# Reading a Nanobody Interface, One Substitution at a Time

The target is a SnoaL-like domain-containing protein from Sphingomonadaceae.

Target sequence: MTVSGLTDREQIYDLKVRYGRAVDTYDTDLMRSCFTEGATWRYDPIGGEGQLMRGWDEFSIFWAQMQEPMQCTHQFTNFTFDIQGDDAAYSCLLLAQHWPRDADFAGGKVPLFTVGGRYDSRARRTKSGWRIYEHRETTLWECGEAGAIWGQSG

Starting binder, a nanobody numbered sequentially along the chain: QVKLQQSGGGLVQPGGSLRLSCAASESIAGFYTMGWYRQAPGNQRELVATINYRGRLKYADSVKGRFTISRDNAKNTVYLQMNNLEPGDTAVYYCNLFVFLGYNDFKQYWGQGTQVTVSS

Predicted structure:
């Protein structure tokens, strides 16, 4: 369904909000709905370059491995857009908090892991709306212990 | 660069058993998860079973009680024992290794695939 009355940049913004909701709720179907079938993903660690993932089969392993141990919130700001017809590039800043999925905040301290980053992505207008086809996150800074969340401490 | 060598598989009648092996070319240190995914023609690749560096197991609901994943650390090898096989288990089985090195710092490796066919 097309969203009448919204500009292309507003629709692409809403697409990124949907991505954020999918990651924060671990909603795999919603996450998949943000992308074209042949999309690529790259998530750069601090100071490095991440492994390129092509197509959903490769991304879905990473997605499950990163998502199952944790809960999170993602906040996006400072968007820029370069829209050329049915193709667009956009960027935004990321502030994200992560904590263990089984955390008990009533029971005391919960380890937190915070990331400051940047997304640089390309999207394409499809019959079902705008979809991301090239997706890159760059980690600019981090705070906390990632191992407390993704190290799968026993 | 880690390489995964798969072995096992083949043709079996319903109710039969097979054992798959996946050997890594070198010892894997740190935080990793290793196991199998399968893909039947026309379907998406789906999780079958995994074991992580501490021995935590995960199984798809469709194989619980019939399949057992295990590990031999001395040989850098994981095994999938598949019992009471059904025609629905027919697929190519792929070994996967996921190594967590830090936030967004990971390595992912795939084996070459092993055909399992269950037919009467």
């Amino acid at each position: 369904m097309t969203v009448s009355g919204l500009t292309d940049r507003e629709q692409i913004y809403d697409l990124k909000v949907r991505y954020g909701r999918a990651v924060d709720t671990y909603d795999t179907d919603l996450m998949r709905s943000c992308f074209t079938e042949g999309a690529t993903w790259r998530y750069d660690p601090i100071g490095g370059e991440g492994q390129l993932m092509r197509g959903w089969d490769e991304f879905s392993i990473f997605w499950a491995q990163m998502q199952e141990p944790m809960q999170c919130t993602h906040q996006f700001t400072n968007f820029t857009f370069d829209i050329q017809g049915d193709d667009a590039a956009y960027s935004c800043l990321l502030l994200a908090q992560h904590w263990p999925r089984d955390a008990d905040f009533a029971g005391g301290k919960v380890p937190l892991f915070t990331v400051g980053g940047r997304y640089d992505s390309r999207a394409r207008r499809t019959k079902s709306g705008w979809r991301i086809y090239e997706h890159r996150e760059t980690t600019l800074w981090e705070c906390g212990e990632a191992g407390a969340i993704w190290g799968q401490s026993g | 660069q880690v390489k995964l060598q798969q072995s096992g598989g083949g043709l079996v009648q319903p109710g039969g058993s097979l054992r798959l092996s996946c050997a890594a070319s070198e010892s894997i240190a740190g935080f990793y998860t290793m196991g199998w995914y399968r893909q039947a023609p026309g379907n998406q690749r789906e999780l079958v079973a995994t074991i992580n560096y501490r021995g935590r197991l995960k199984y798809a609901d469709s194989v619980k009680g019939r399949f057992t994943i295990s590990r031999d650390n001395a040989k850098n090898t994981v095994y999938l024992q598949m019992n009471n096989l059904e025609p629905g288990d027919t697929a190519v089985y792929y070994c996967n290794l996921f190594v967590f090195l830090g936030y967004n710092d990971f390595k992912q490796y795939w084996g070459q695939g092993t055909q399992v066919t269950v037919s009467s």

Binding effects here are judged in silico, from how a model rates each modelled interface; neither the structures nor the outcomes are measured.

1. Does F98L weaken predicted binding relative to the starting design, the first incumbent? Yes, it does, and the incumbent stays. Position 98 is in the binder's CDR3, where Phe98 packs against the target's Phe62 and Gln65. Leu98 keeps Gln65 but loses Phe62. Elsewhere, the binder's Lys58 gives up its salt bridge with the target's Glu68. A likely reason is that Leu, smaller and without an aromatic ring, fills this spot less well.

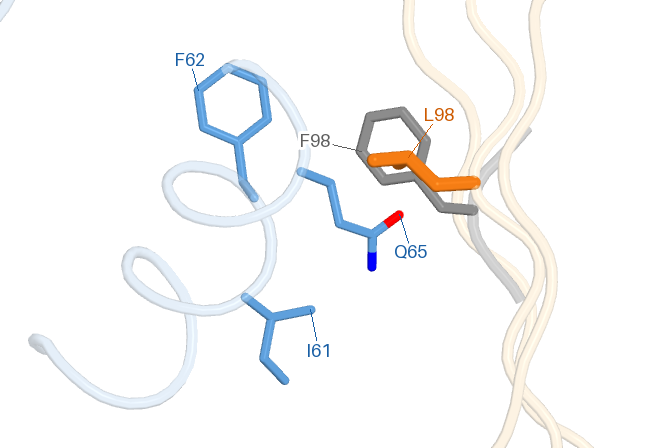
Close-up of F98L, with the old side chain in gray, the new one in orange and the target's Ile61, Phe62 and Gln65 in blue. Here and below, any dashes link polar atoms that lie close in one sampled model; the discussion ignores those that don't recur across predictions.

2. Following N104K, how does the binder compare with the incumbent in its predicted binding to the target? It binds worse, so the starting design remains the incumbent. Asn104, also in CDR3, packs on the target's Tyr43 and Pro45 and hydrogen-bonds to its Glu137. Lys104 keeps Tyr43, reaches Phe62 and forms a salt bridge with Glu137. However, the neighboring Tyr103 of the binder loses its own hydrogen bond to that same Glu137. Perhaps the longer, charged side chain claims the Glu at its neighbor's expense.

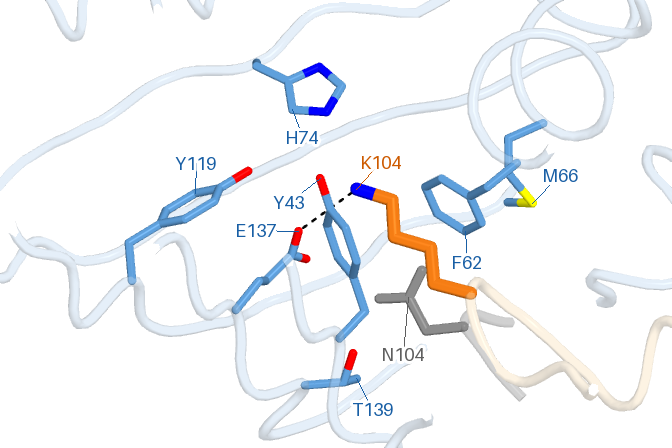
Close-up of N104K, with the target's Tyr43, Phe62, Glu137 and Thr139 among the residues drawn.

3. What would you expect if D105R were applied to the binder and then tested against the target? Expect stronger binding, probably: the model ranks this variant above the incumbent, and it is carried forward. Asp105 sits in CDR3 against the target's Pro45. Arg105 makes only slight contact with Pro45 and Met66, while the whole pose shifts. The binder's Arg56 now forms a salt bridge with the target's Glu68, although Asn104 loses its hydrogen bond to Glu137. The contacts do not fully explain the gain; since Arg105 itself touches so little, shedding Asp's negative charge may be what helps.

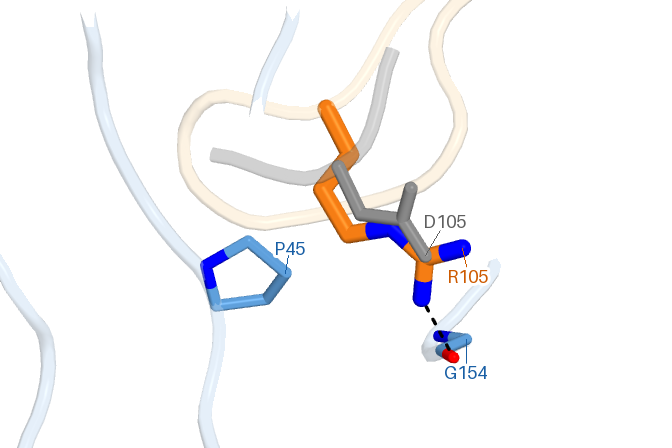
Close-up of D105R, with the target's Pro45 and Gly154.

4. If it isn't too much trouble, could you let me know whether N104A is likely to hurt the interaction with the target? Yes, it likely hurts it badly, and the D105R variant stays as the incumbent. There, Asn104 packs on the target's Tyr43 and Phe62. Ala104 touches Tyr43 and Pro45 instead, and the binder's Arg56 loses its salt bridge with Glu68. A plausible reason is that Ala is too small, and lacks the polar amide, to do Asn's work at this spot.

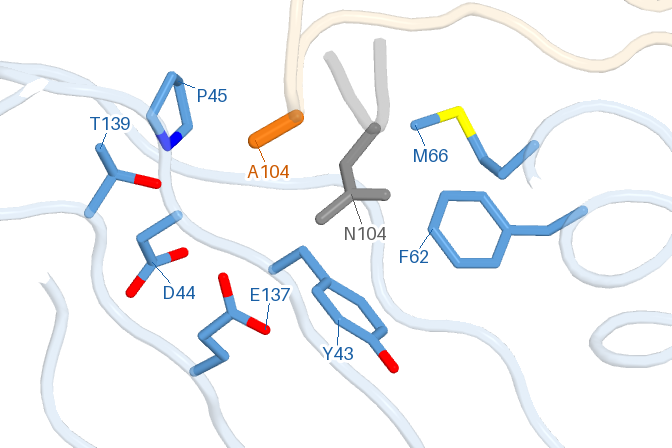
Close-up of N104A, with the target's Tyr43, Pro45, Phe62 and Glu137 among the residues drawn.

5. Does F31R + K107E + Q108W weaken predicted binding? Yes, it does; none of the three is carried forward. Phe31, in CDR1, packs on the target's Ile149, Trp150 and Gly151. Arg31 keeps the last two and its side chain hydrogen-bonds to the backbone of all three. In CDR3, Glu107 has no steady contact, where Lys107 had only a faint one with Gln51, and Trp108 packs on Met53, Glu58 and Ile61, where Gln108 only grazes Ile61. The variant gains contacts yet ranks lower, and with three substitutions made together, the blame cannot be assigned here.

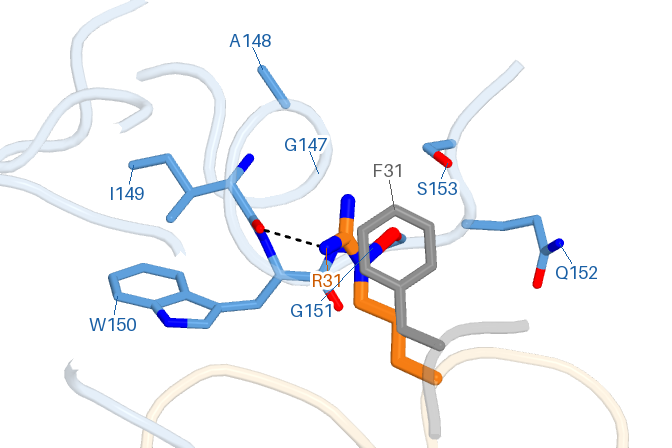
Close-up of F31R, with the target's Ile149, Trp150, Gly151 and Gln152 among the residues drawn.

6. Following R105K, how does the binder compare with the incumbent in its predicted binding? It binds comparably, and the incumbent keeps Arg105. Arg105 only brushes the target's Pro45 and Met66; Lys105 settles against Pro45. Both side chains are long and positively charged, which may be why the exchange matters so little.

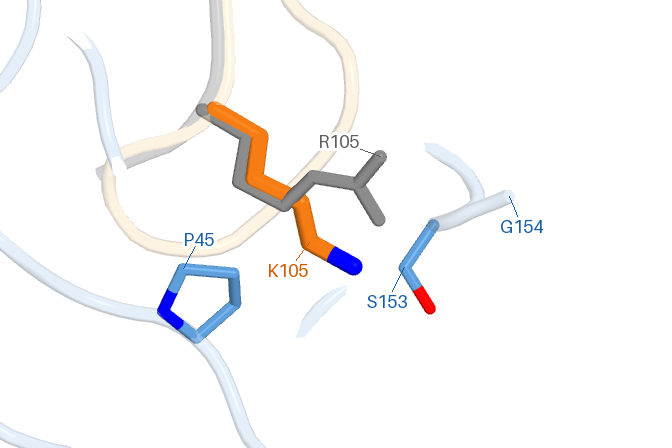
Close-up of R105K, with the target's Pro45, Ser153 and Gly154.

7. What would you expect if F31Y + T33H + L101H were applied to the binder and then tested against the target? Expect weaker binding, likely; the incumbent is unchanged. Tyr31 leaves the target's Ile149, Trp150 and Gly151 for Gln152 and Ser153. Thr33, also in CDR1, packs on Gln65 and hydrogen-bonds to it; His33 still packs there but hydrogen-bonds to the backbone of Trp150 instead. In CDR3, Leu101 has only faint contacts, and His101 packs on Ser153. The pose shifts as well, so no single substitution can be held responsible.

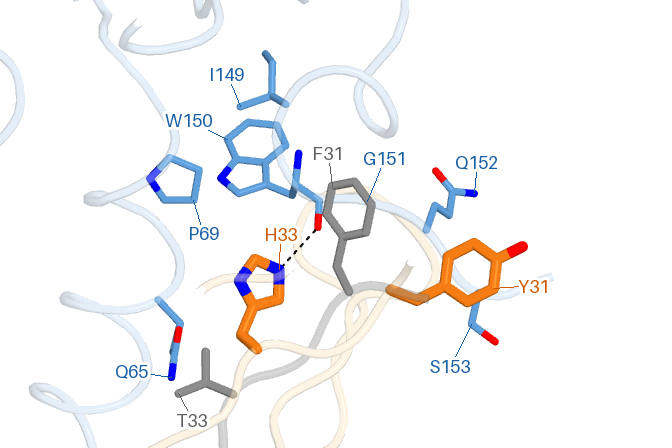
Close-up of F31Y and T33H, with the target's Gln65, Trp150, Gly151 and Gln152 among the residues drawn.

8. If it isn't too much trouble, could you let me know whether F31Y alone is likely to hurt the interaction with the target? Yes, it likely hurts it a great deal, and Phe31 stays in the incumbent. Tyr31 gains a hydrogen bond to the backbone of the target's Gln152 but gives up packing on Ile149 and Trp150. The new polar contact probably does not repay that lost hydrophobic packing. By itself, then, this substitution is enough to weaken the modelled interface, which makes it a suspect in the previous variant too.

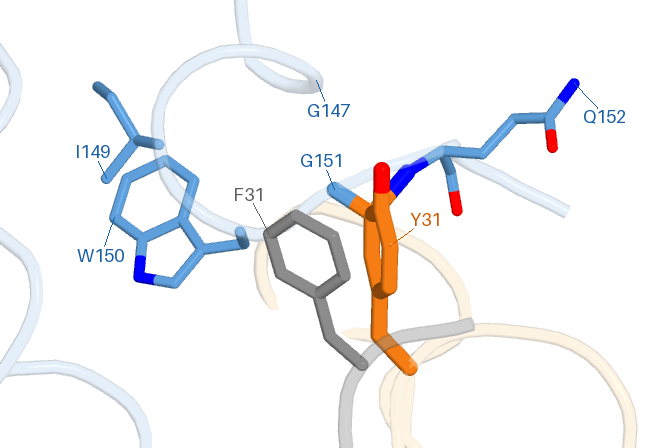
Close-up of F31Y, with the target's Ile149, Trp150, Gly151 and Gln152 among the residues drawn.

9. Does Q108W, on its own, weaken predicted binding? Yes, it does, and the incumbent keeps Gln108. This CDR3 residue only grazes the target's Ile61, whereas Trp108 packs on Gln51, Met53, Glu58 and Ile61. Despite that, the binder's Phe98 loses Ile61 and Phe106 loses its backbone hydrogen bond to Gln51. The bulky Trp may crowd its neighbors out of good positions. It could therefore have contributed to the earlier loss alongside F31R and K107E.

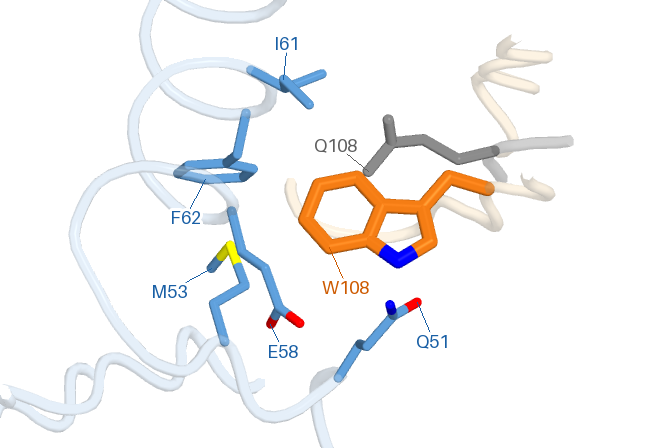
Close-up of Q108W, with the target's Gln51, Met53, Glu58, Ile61 and Phe62.

10. Following Y103L, how does the binder compare with the incumbent in its predicted binding? It binds far worse, so Tyr103 stays. This CDR3 side chain packs on the target's His98, Phe113, Val115 and Trp150 and hydrogen-bonds to Glu137. Leu103 keeps all four packing contacts and adds Met70, but the hydrogen bond is gone. Leu has no hydroxyl with which to satisfy the Glu, and that is the likeliest reason for the drop.

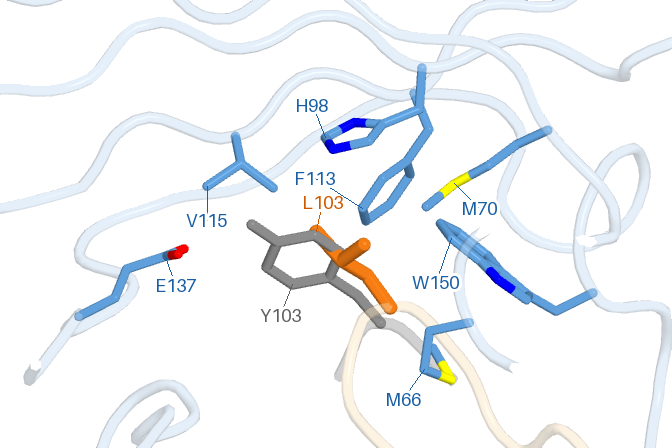
Close-up of Y103L, with the target's His98, Phe113, Val115, Glu137 and Trp150 among the residues drawn.

11. What would you expect if A29S + F31R + Y53H were applied to the binder and then tested against the target? Expect stronger binding, probably: this variant becomes the incumbent, with all three substitutions carried forward. Positions 29 and 31 are in CDR1 and 53 is in CDR2. Neither residue 29 nor residue 53 has a steady target contact before or after. Phe31 gives up Ile149, Trp150 and Gly151, and Arg31 only lightly meets Gln65, Pro69 and Trp150. The pose shifts, bringing the binder's Thr33 onto Ile61 and Tyr37 onto Asp57 and Glu58. The contacts do not show why this is better, or which substitution matters.

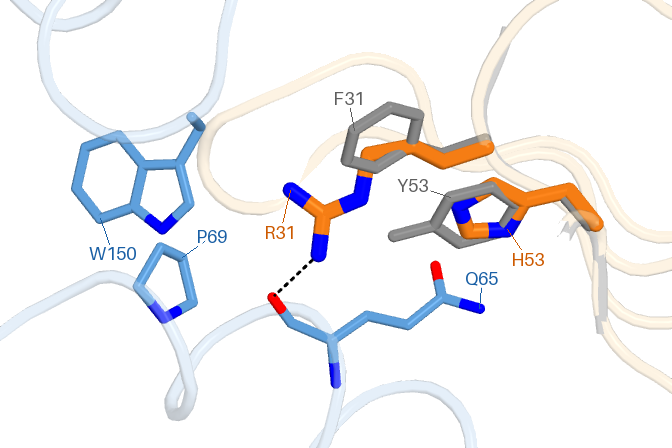
Close-up of F31R and Y53H, with the old binder laid onto the new pose and the target's Gln65, Pro69 and Trp150.

12. If it isn't too much trouble, could you let me know whether F100L is likely to hurt the interaction with the target? No, it should actually help, and it is carried forward in a new incumbent. Phe100, in CDR3, packs on the target's Gln65, Met66 and Trp150, and Leu100 packs on the same three. The differences lie nearby: Arg31 now packs on Pro69, while His53 and the backbone of Tyr32 each hydrogen-bond to Gln65. Possibly the smaller Leu leaves these neighbors room to settle.

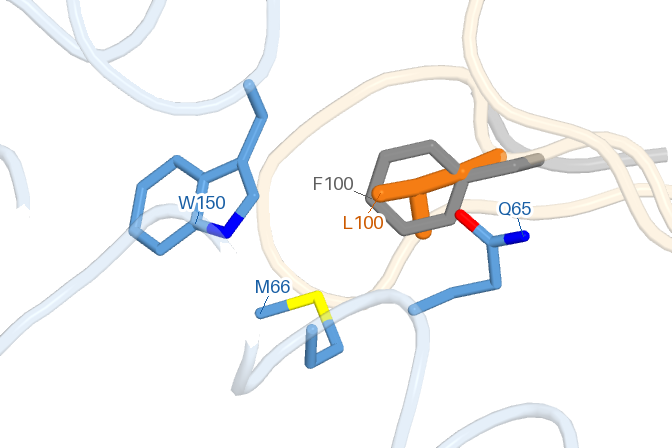
Close-up of F100L, with the target's Gln65, Met66 and Trp150.

13. Does R105G weaken predicted binding? No, binding looks about the same, and the incumbent keeps Arg105. Arg105 barely reaches the target's Pro45, and Gly105 has no steady contact at all. Around it, Phe106 gains a backbone hydrogen bond to Gln51 while Asn104 loses its bond to Glu137. Since Arg contributes so little contact here, removing its side chain probably costs little.

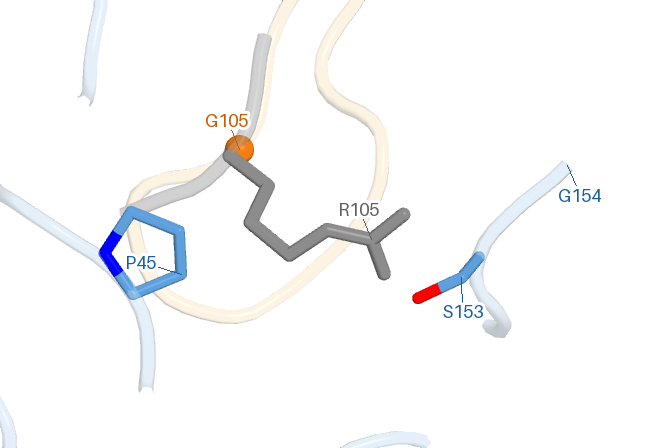
Close-up of R105G, with the target's Pro45, Ser153 and Gly154.

14. Following Y103N, how does the binder compare with the incumbent in its predicted binding? It binds far worse, and Tyr103 stays. Asn103 retains only Phe113 and Trp150, losing Met66, His98 and Val115 as well as the hydrogen bond to Glu137. Asn is polar, but it is probably too small, and lacks the ring needed, to fill this largely hydrophobic pocket.

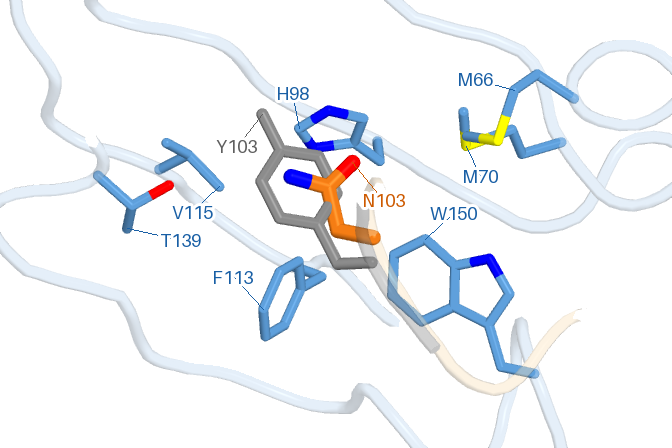
Close-up of Y103N, with the target's Met66, His98, Phe113, Val115 and Trp150 among the residues drawn.

15. What would you expect if R31H were applied to the binder and then tested against the target? Expect much weaker binding, likely; the incumbent keeps Arg31. Arg31 packs on the target's Pro69, whereas His31 has only faint contacts with Trp150, Gly151 and Ser153. The pose shifts, and Tyr32 loses its backbone hydrogen bond to Gln65. A new salt bridge between the binder's Arg45 and the target's Asp57 does not make up for this. The shorter His may simply not reach as Arg does.

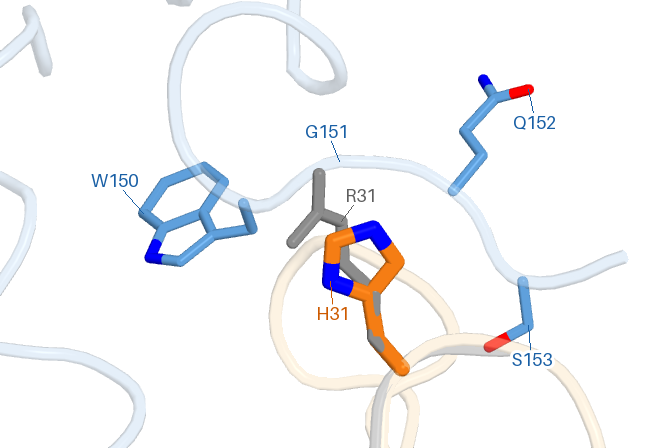
Close-up of R31H, with the old binder laid onto the new pose and the target's Trp150, Gly151, Gln152 and Ser153.

The overall best is the variant carrying A29S + F31R + Y53H + F100L + D105R, predicted to bind far better than the starting design.

Final binder: QVKLQQSGGGLVQPGGSLRLSCAASESISGRYTMGWYRQAPGNQRELVATINHRGRLKYADSVKGRFTISRDNAKNTVYLQMNNLEPGDTAVYYCNLFVLLGYNRFKQYWGQGTQVTVSS

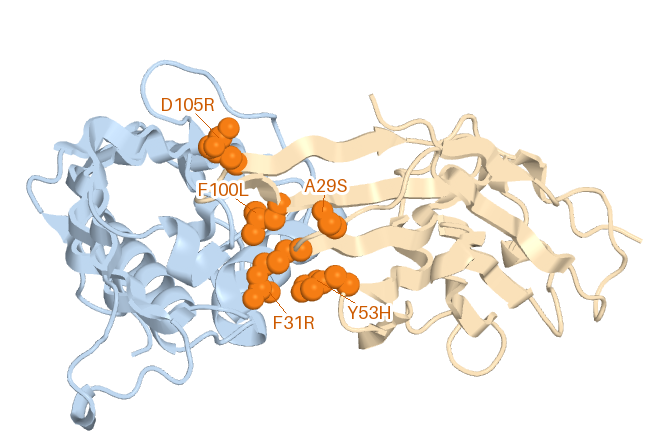
The whole final complex, with the target in pale blue, the binder in pale orange and the side chains that differ from the start as orange spheres.

What does this target want from a binder? The predictions favor, above all, a Tyr at position 103: its ring fills the pocket formed by the target's Met66, His98, Phe113, Val115 and Trp150, while it also hydrogen-bonds to Glu137. Leu keeps most of the packing and Asn keeps some polarity, yet both fare far worse. Beside it, position 104 favors Asn over the charged Lys or the tiny Ala. Position 98 favors aromatic Phe over Leu against Phe62 and Gln65, but position 100 favors Leu over Phe, so bigger is not always better.

Position 105 is tolerant: Arg, Lys and Gly rank alike, and only the original Asp looks worth avoiding. Position 108 is best left as Gln, because Trp gains contacts and still ranks lower. Position 31 depends on its surroundings. Tyr is a poor replacement for Phe in the earlier pose, and His a poor one for Arg in the final pose, but Arg's arrival came with two other substitutions, so its own share of that gain is unresolved. The final model also shows Arg56 in a salt bridge with the target's Glu68, a sensible feature to keep, though no variant tests it directly. The broader lesson is to judge a substitution by what it does to its neighbors as well as by the contacts it adds.